Designing a minibinder against a Glu S.griseus protease inhibitor-like protein

The target was a Glu S.griseus protease inhibitor-like protein from Mesangiospermae, possibly a single domain of it: MHISSPPKYITKQYWKDSWPELVGAKGTEAEATIESENHLVNAVIVKEGMFVTADFRCDRVRVWVNKRGIVTRVPVIG

The starting binder had this sequence: NQKGDEPATEEELVENFLRMILEYKQMVENGEDPQDIENFAKMVRKLFDIALKAMPSKALKELKKEFEKLVEEARQ

The predicted pose of the binder on its target:
């Protein structure tokens, strides 16, 4: 069976579990990028200084932002 | 805590891993690039290991065994 490859500009990368390139981006832009690239996760914006639970989720990416809404940590699944 | 940032229950975590296993099966059935399939399997395995450290669970251990069986079957 011959199956055409998808176009090379499709950026879904199901195996992606971290987004180091998004440090310094606006949090809302990072959220959109993460969810477009890996449809199995949801991004959650978290302000620096807020408490978070010490648990693990395979469907969550916390996007840590400063007071100006700029990403301050590498977003990772967890 | 922000809305949508609640701890996963065991049931939610199992359901989320089932979703990942279904995606794996779909990638194999669709004949996607073998390297992409292998990279996805490596990620799922990594996430299982992290999850089991955070929440030791018989259900998760059994689900991981099922996943590894599927990976082995796909190699044959």
């Amino acid at each position: 069976m011959h199956i055409s490859s998808p176009p090379k500009y499709i950026t879904k990368q199901y195996w992606k579990d971290s987004w180091p390139e998004l440090v310094g981006a606006k949090g809302t832009e990072a959220e959109a990028t993460i969810e477009s690239e890996n449809h199995l996760v949801n991004a959650v914006i978290v302000k620096e200084g807020m408490f978070v639970t010490a648990d693990f989720r395979c469907d969550r990416v916390r996007v840590w932002v400063n007071k100006r809404g700029i990403v301050t940590r590498v977003p990772v699944i967890g | 805590n922000q809305k949508g940032d609640e701890p996963a229950t065991e049931e939610e975590l199992v359901e989320n891993f089932l979703r990942m296993i279904l995606e794996y099966k779909q990638m194999v059935e669709n004949g996607e690039d073998p390297q992409d399939i292998e990279n996805f399997a490596k990620m799922v395995r990594k996430l299982f290991d992290i999850a089991l450290k955070a929440m030791p669970s018989k259900a998760l251990k059994e689900l991981k065994k099922e996943f590894e069986k599927l990976v082995e079957e796909a190699r044959q």

All structures and outcomes described here were predicted by computation, and none was measured in an experiment.

The first candidate made the edits E12R, F17Y, D36S and N39G in the starting binder, which served as the initial baseline. In terms of predicted binding, this was a large step backward. Binder E12, in helix 1, had formed a salt bridge with target R57, and arginine put a like charge there instead. Y17 still lay against target C58, but the smaller S36 and G39 in helix 2 largely gave up contact with target W15. Repulsion and lost packing were both plausible causes, and the edits were discarded.

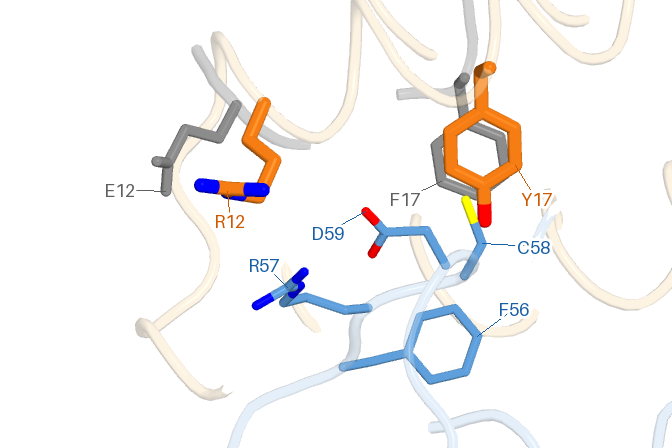
Binder edits F17Y and E12R near target F56, R57, C58 and D59, with old side chains in gray, new ones in orange and target residues in blue. Here and below, any dashes link polar atoms that lie close in one sampled model; the discussion ignores those that don't recur across predictions.

With G4P and L13Q engineered into the binder, the target was predicted to find it a tighter partner. L13, in helix 1, had only grazed the target loop from F56 to C58, whereas glutamine's amide made a hydrogen bond to the backbone of F56. P4 made no lasting contact, though proline may have stiffened the binder's opening loop. Binder N16 gained packing on target C58, while binder A8 lost its backbone hydrogen bond to target D55. Neither edit could be credited alone, and both entered the baseline.

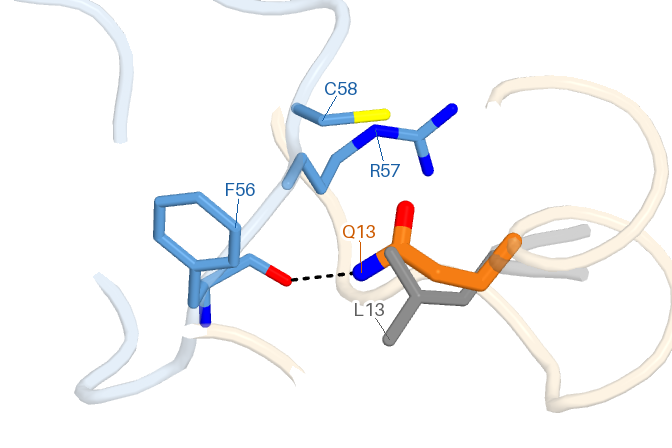
Binder edit L13Q beside target F56, R57 and C58.

Incorporating D36V, N39S, I50K and K65A was predicted to boost affinity. In helix 2, D36 and N39 had both rested on target W15. Now V36 met target K12 and Q13, while S39 lay against target Y14 and hydrogen-bonded to the backbone of W15. K50 kept the contact with target F56, and position 65, in helix 3, stayed off the interface. Binder M20 and M27 gained packing on target L40 and W15, respectively, and binder D33 paired with target K12, although several other contacts with Y14 disappeared. Serine's small polar side chain may have let the helix settle more favorably, but its contribution was not isolated. All four edits were carried forward.

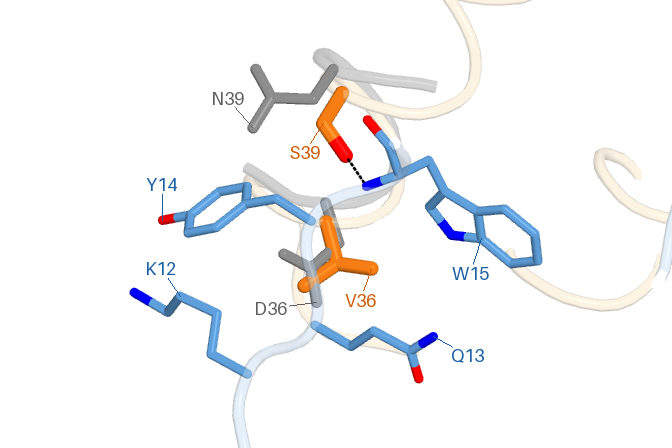
Binder edits D36V and N39S with target K12, Q13, Y14 and W15.

Modelling N16Q with S39D suggested poorer binding to the target. In helix 1, Q16 preserved asparagine's contacts with target C58 and D59. D39, however, lost serine's hold on target Y14 and W15, and the recently gained contacts of binder M20, M27 and D33 vanished too. This pointed tentatively to position 39, where a carboxylate may be costly to bury beside aromatic rings. The baseline stood.

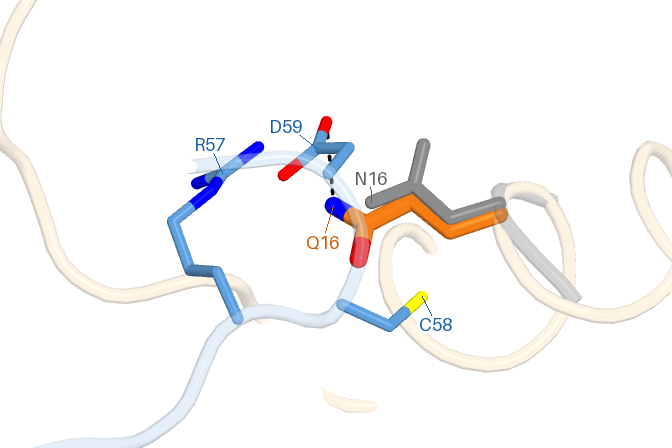
Binder edit N16Q near target R57, C58 and D59.

Adding K50R to the binder was expected to make little difference to binding. Like lysine, arginine lay against target F56 from helix 2, and it added a hydrogen bond to the backbone of target I77. That bond may only have replaced one to water, so an extra contact need not mean a gain. K50 was retained.

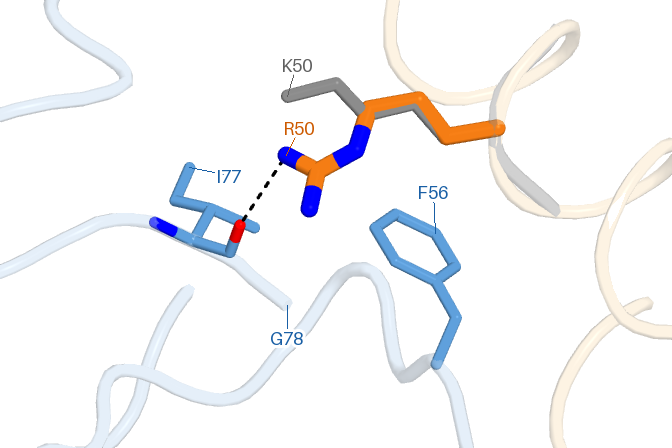
Binder edit K50R with target F56, I77 and G78.

In terms of computed binding, A51W was a step backward from the baseline. Both side chains touched target F56 from helix 2. With tryptophan, contacts shifted elsewhere: binder R19 replaced E23 against target L40, and binder M43 reached target K16. The bulky ring may have nudged the binder out of a fit that alanine allowed, and the edit was dropped.

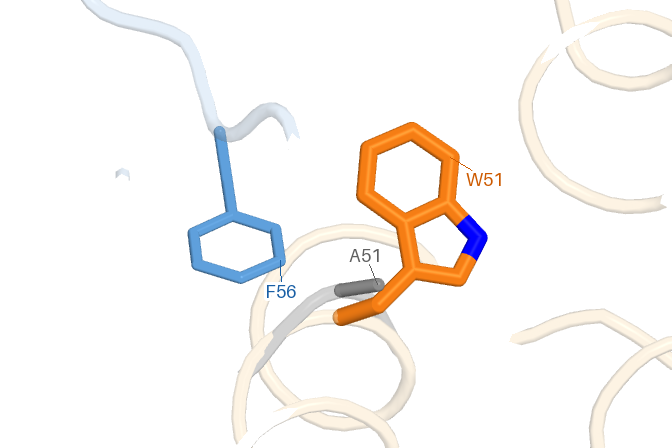
Binder edit A51W beside target F56.

With Q13R and A54S built in, the binder was predicted to be an essentially unchanged partner. R13 lost glutamine's hydrogen bond to the backbone of target F56 and found no stable replacement, while position 54, in helix 2, stayed at the fringe of the interface. The hydrogen bond therefore seemed dispensable, at least in this pairing. Neither edit was kept.

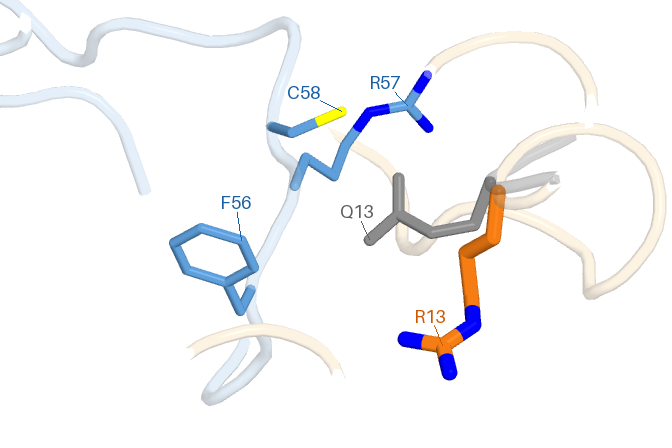
Binder edit Q13R near target F56, R57 and C58.

Incorporating D33E was not predicted to alter affinity appreciably. Lengthening this binder loop residue removed its salt bridge with target K12, and binder Q35 lost its hydrogen bond to the same lysine. Those interactions were probably worth little, as is common where water competes for charged groups. The baseline kept D33.

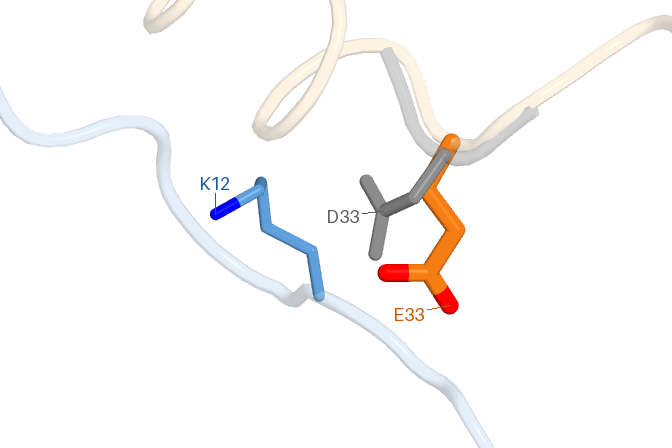
Binder edit D33E with target K12.

Modelling K53A suggested about the same binding to the target. Neither lysine nor alanine made a persistent contact from this helix 2 position, so trimming the side chain apparently took nothing from the interface. The edit was not adopted.

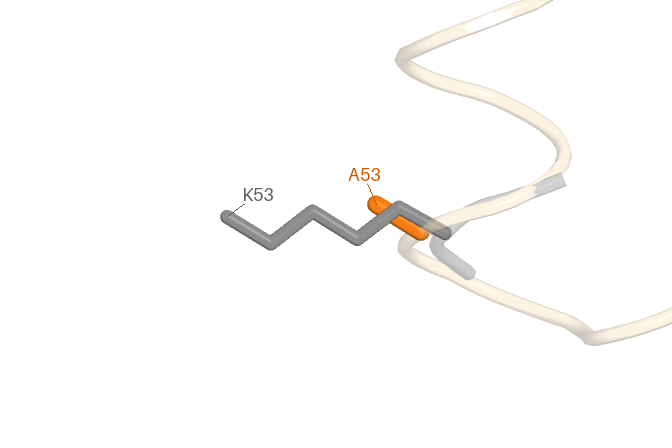
Binder edit K53A, with no target residue close enough to be drawn.

Adding Q26A was expected to leave binding much as it was. This helix 1 position did not engage the target before or after the edit, which probably explained the tolerance. The baseline again stayed in place.

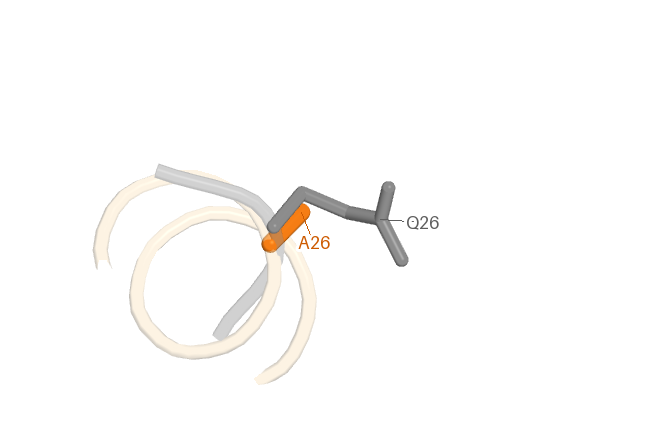
Binder edit Q26A, with no target residue within drawing range.

For predicted binding, Q35M was neither a gain nor a loss. Glutamine, in helix 2, had hydrogen-bonded to target K12 and Y14. Methionine instead lay against Y14, which binder V36 now also touched. Nonpolar packing seemed to offset the lost polar contacts, and Q35 remained in the baseline.

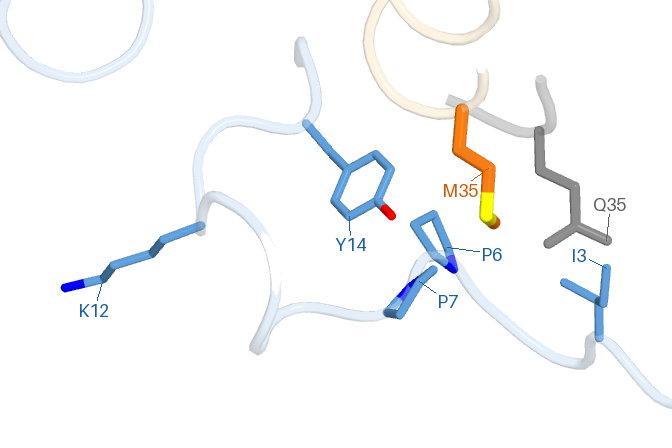
Binder edit Q35M among target I3, P6, P7, K12 and Y14.

With N16G, V36D, S39N and K50L engineered in, the target was predicted to find the binder a looser partner. Glycine gave up the hydrogen bond and packing that N16 had made with target D59, scarcely reached target C58, and may have destabilized helix 1. D36 and N39 returned to target W15, but without serine's hydrogen bond to its backbone. Binder M27, F40 and M43 gained packing on target Y14, while the earlier contacts gained by M20, M27 and D33 were lost. L50 still met target F56. The decline could not be assigned to one edit, and all were discarded.

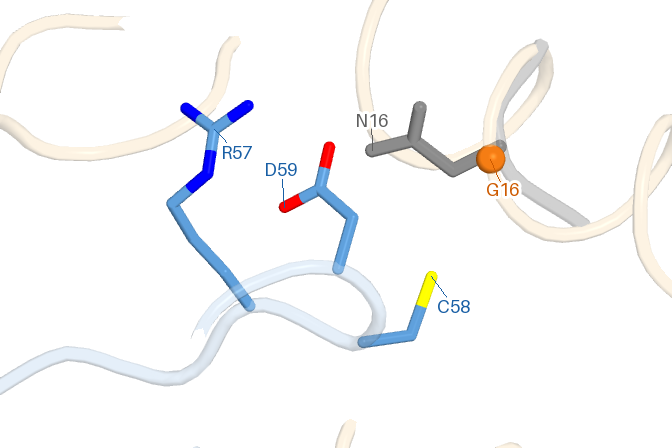
Binder edit N16G near target R57, C58 and D59.

Incorporating E12R, F17D, E23Q and K50Y was predicted to reduce affinity sharply. This candidate could not be placed reliably on the target, so only the old contacts offered clues. Binder E12 had paired with target R57, F17 had lain against target C58, E23 had engaged target H39 and L40, and K50 had touched target F56. Reversing the charge facing R57 and putting an acid at a nonpolar contact were plausible liabilities. The baseline was retained.

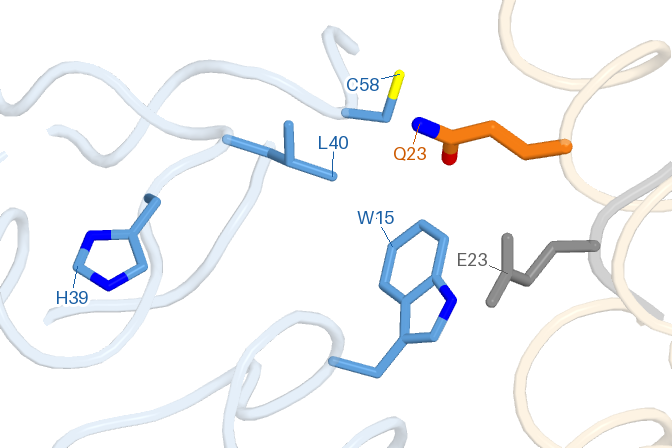
Binder edit E23Q with target W15, H39, L40 and C58.

Modelling D5E with F17I suggested much poorer binding. In the opening loop, E5 kept the salt bridges to target R60 and R62 but moved from target V44 to V52 and T53, hydrogen-bonding to T53 and approaching the like charge of target D55. I17 only brushed target C58, where phenylalanine had packed. Binder A8 regained its backbone hydrogen bond to D55, but binder E6 lost its own to target R57, and P7 and N16 each lost some packing. A displaced loop, the missing aromatic ring or both could have been responsible, and neither edit was kept.

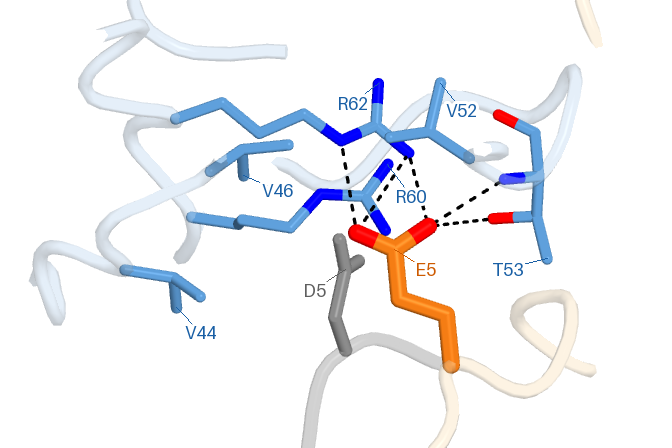
Binder edit D5E among target V44, V46, V52, T53, R60 and R62.

Adding K3N and Q13L was expected to make binding far weaker. In the opening loop, N3 removed a positive charge near target R57 but made no stable contact itself. L13 packed against target F56 in place of hydrogen-bonding to its backbone. Binder D5, E6 and M20 lost contacts with target V44, R57 and L40, respectively, although A8 again bonded to target D55. Because the candidate with R13 had tolerated losing glutamine's hydrogen bond, that loss alone was an unlikely explanation. Leucine may have suited this site poorly, or K3 may have helped position the loop. The baseline stood.

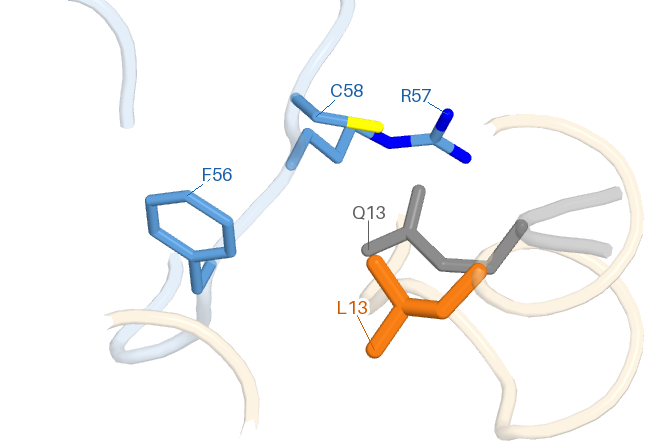
Binder edit Q13L beside target F56, R57 and C58.

In terms of predicted binding, the combination of Q2W, P7N, K46Y and K50L was a large step backward. No dependable bound arrangement emerged, leaving the new contacts unknown. In the baseline's opening loop, Q2 had touched target V44, and P7 had rested on target T53 and D55. In helix 2, K46 had formed a salt bridge with target D17, and K50 had met target F56. Losing proline's rigidity or the charge pair might have mattered, and the edits were set aside.

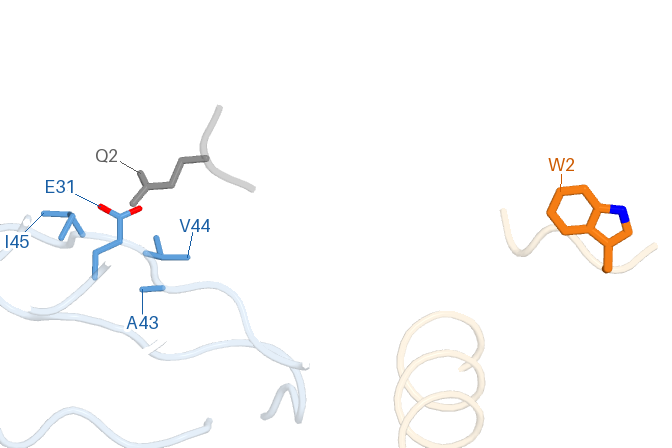
Binder edit Q2W, laid onto the earlier design's pose, near target E31, A43, V44 and I45.

With F40L engineered into helix 2, the binder was predicted to be a tighter partner. Phenylalanine had contacted target W15 and target L40. The new leucine kept only the contact with W15, and binder E23 gained packing on that tryptophan. The smaller side chain may have eased crowding, although the contacts did not fully explain the gain, since E23 had also reached W15 in candidates that changed nothing. The edit entered the baseline.

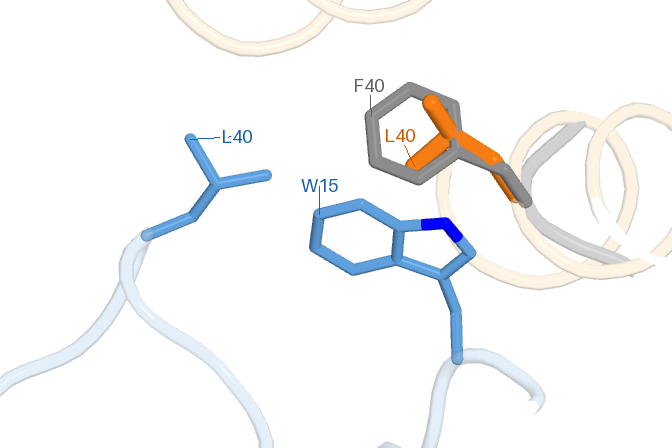
Binder edit F40L with target W15 and L40.

The best design thus carried G4P, L13Q, D36V, N39S, F40L, I50K and K65A. Its interface was modelled with confidence, and it was predicted to bind far better than the starting binder.

Its sequence was: NQKPDEPATEEEQVENFLRMILEYKQMVENGEDPQVIESLAKMVRKLFDKALKAMPSKALKELKAEFEKLVEEARQ

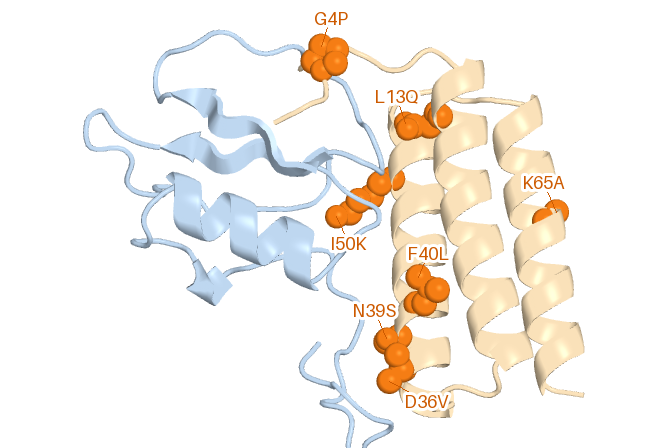
The whole final complex, with the target in pale blue, the binder in pale orange and side chains that differ from the start as orange spheres.

Taken together, the predictions favored a binder that held two regions of the target. Around the target loop from T53 to D59, they favored acidic binder residues facing arginines, with D5 at target R60 and R62 and E12 at target R57. The amides of binder Q13 and N16 supplied hydrogen bonds, while binder P7, F17, M20 and L47 supplied nonpolar packing. Beside target F56, binder position 50 accepted lysine or arginine, and position 51 did better with alanine than tryptophan. Around target Y14, W15 and D17, the favored binder had valine at 36, serine at 39, leucine at 40, methionines at 27 and 43, and lysine at 46. Among the gains, only that of F40L was traced to a single edit.

The predictions argued directly against tryptophan at binder position 51 and phenylalanine at 40. Less certainly, because the edits came in groups, they argued against a longer acid at 5, a positive charge at 12, leucine at 13, glycine at 16, and replacing F17 or S39. The edits tried at binder positions 26, 33, 35 and 53 offered little predicted gain or loss.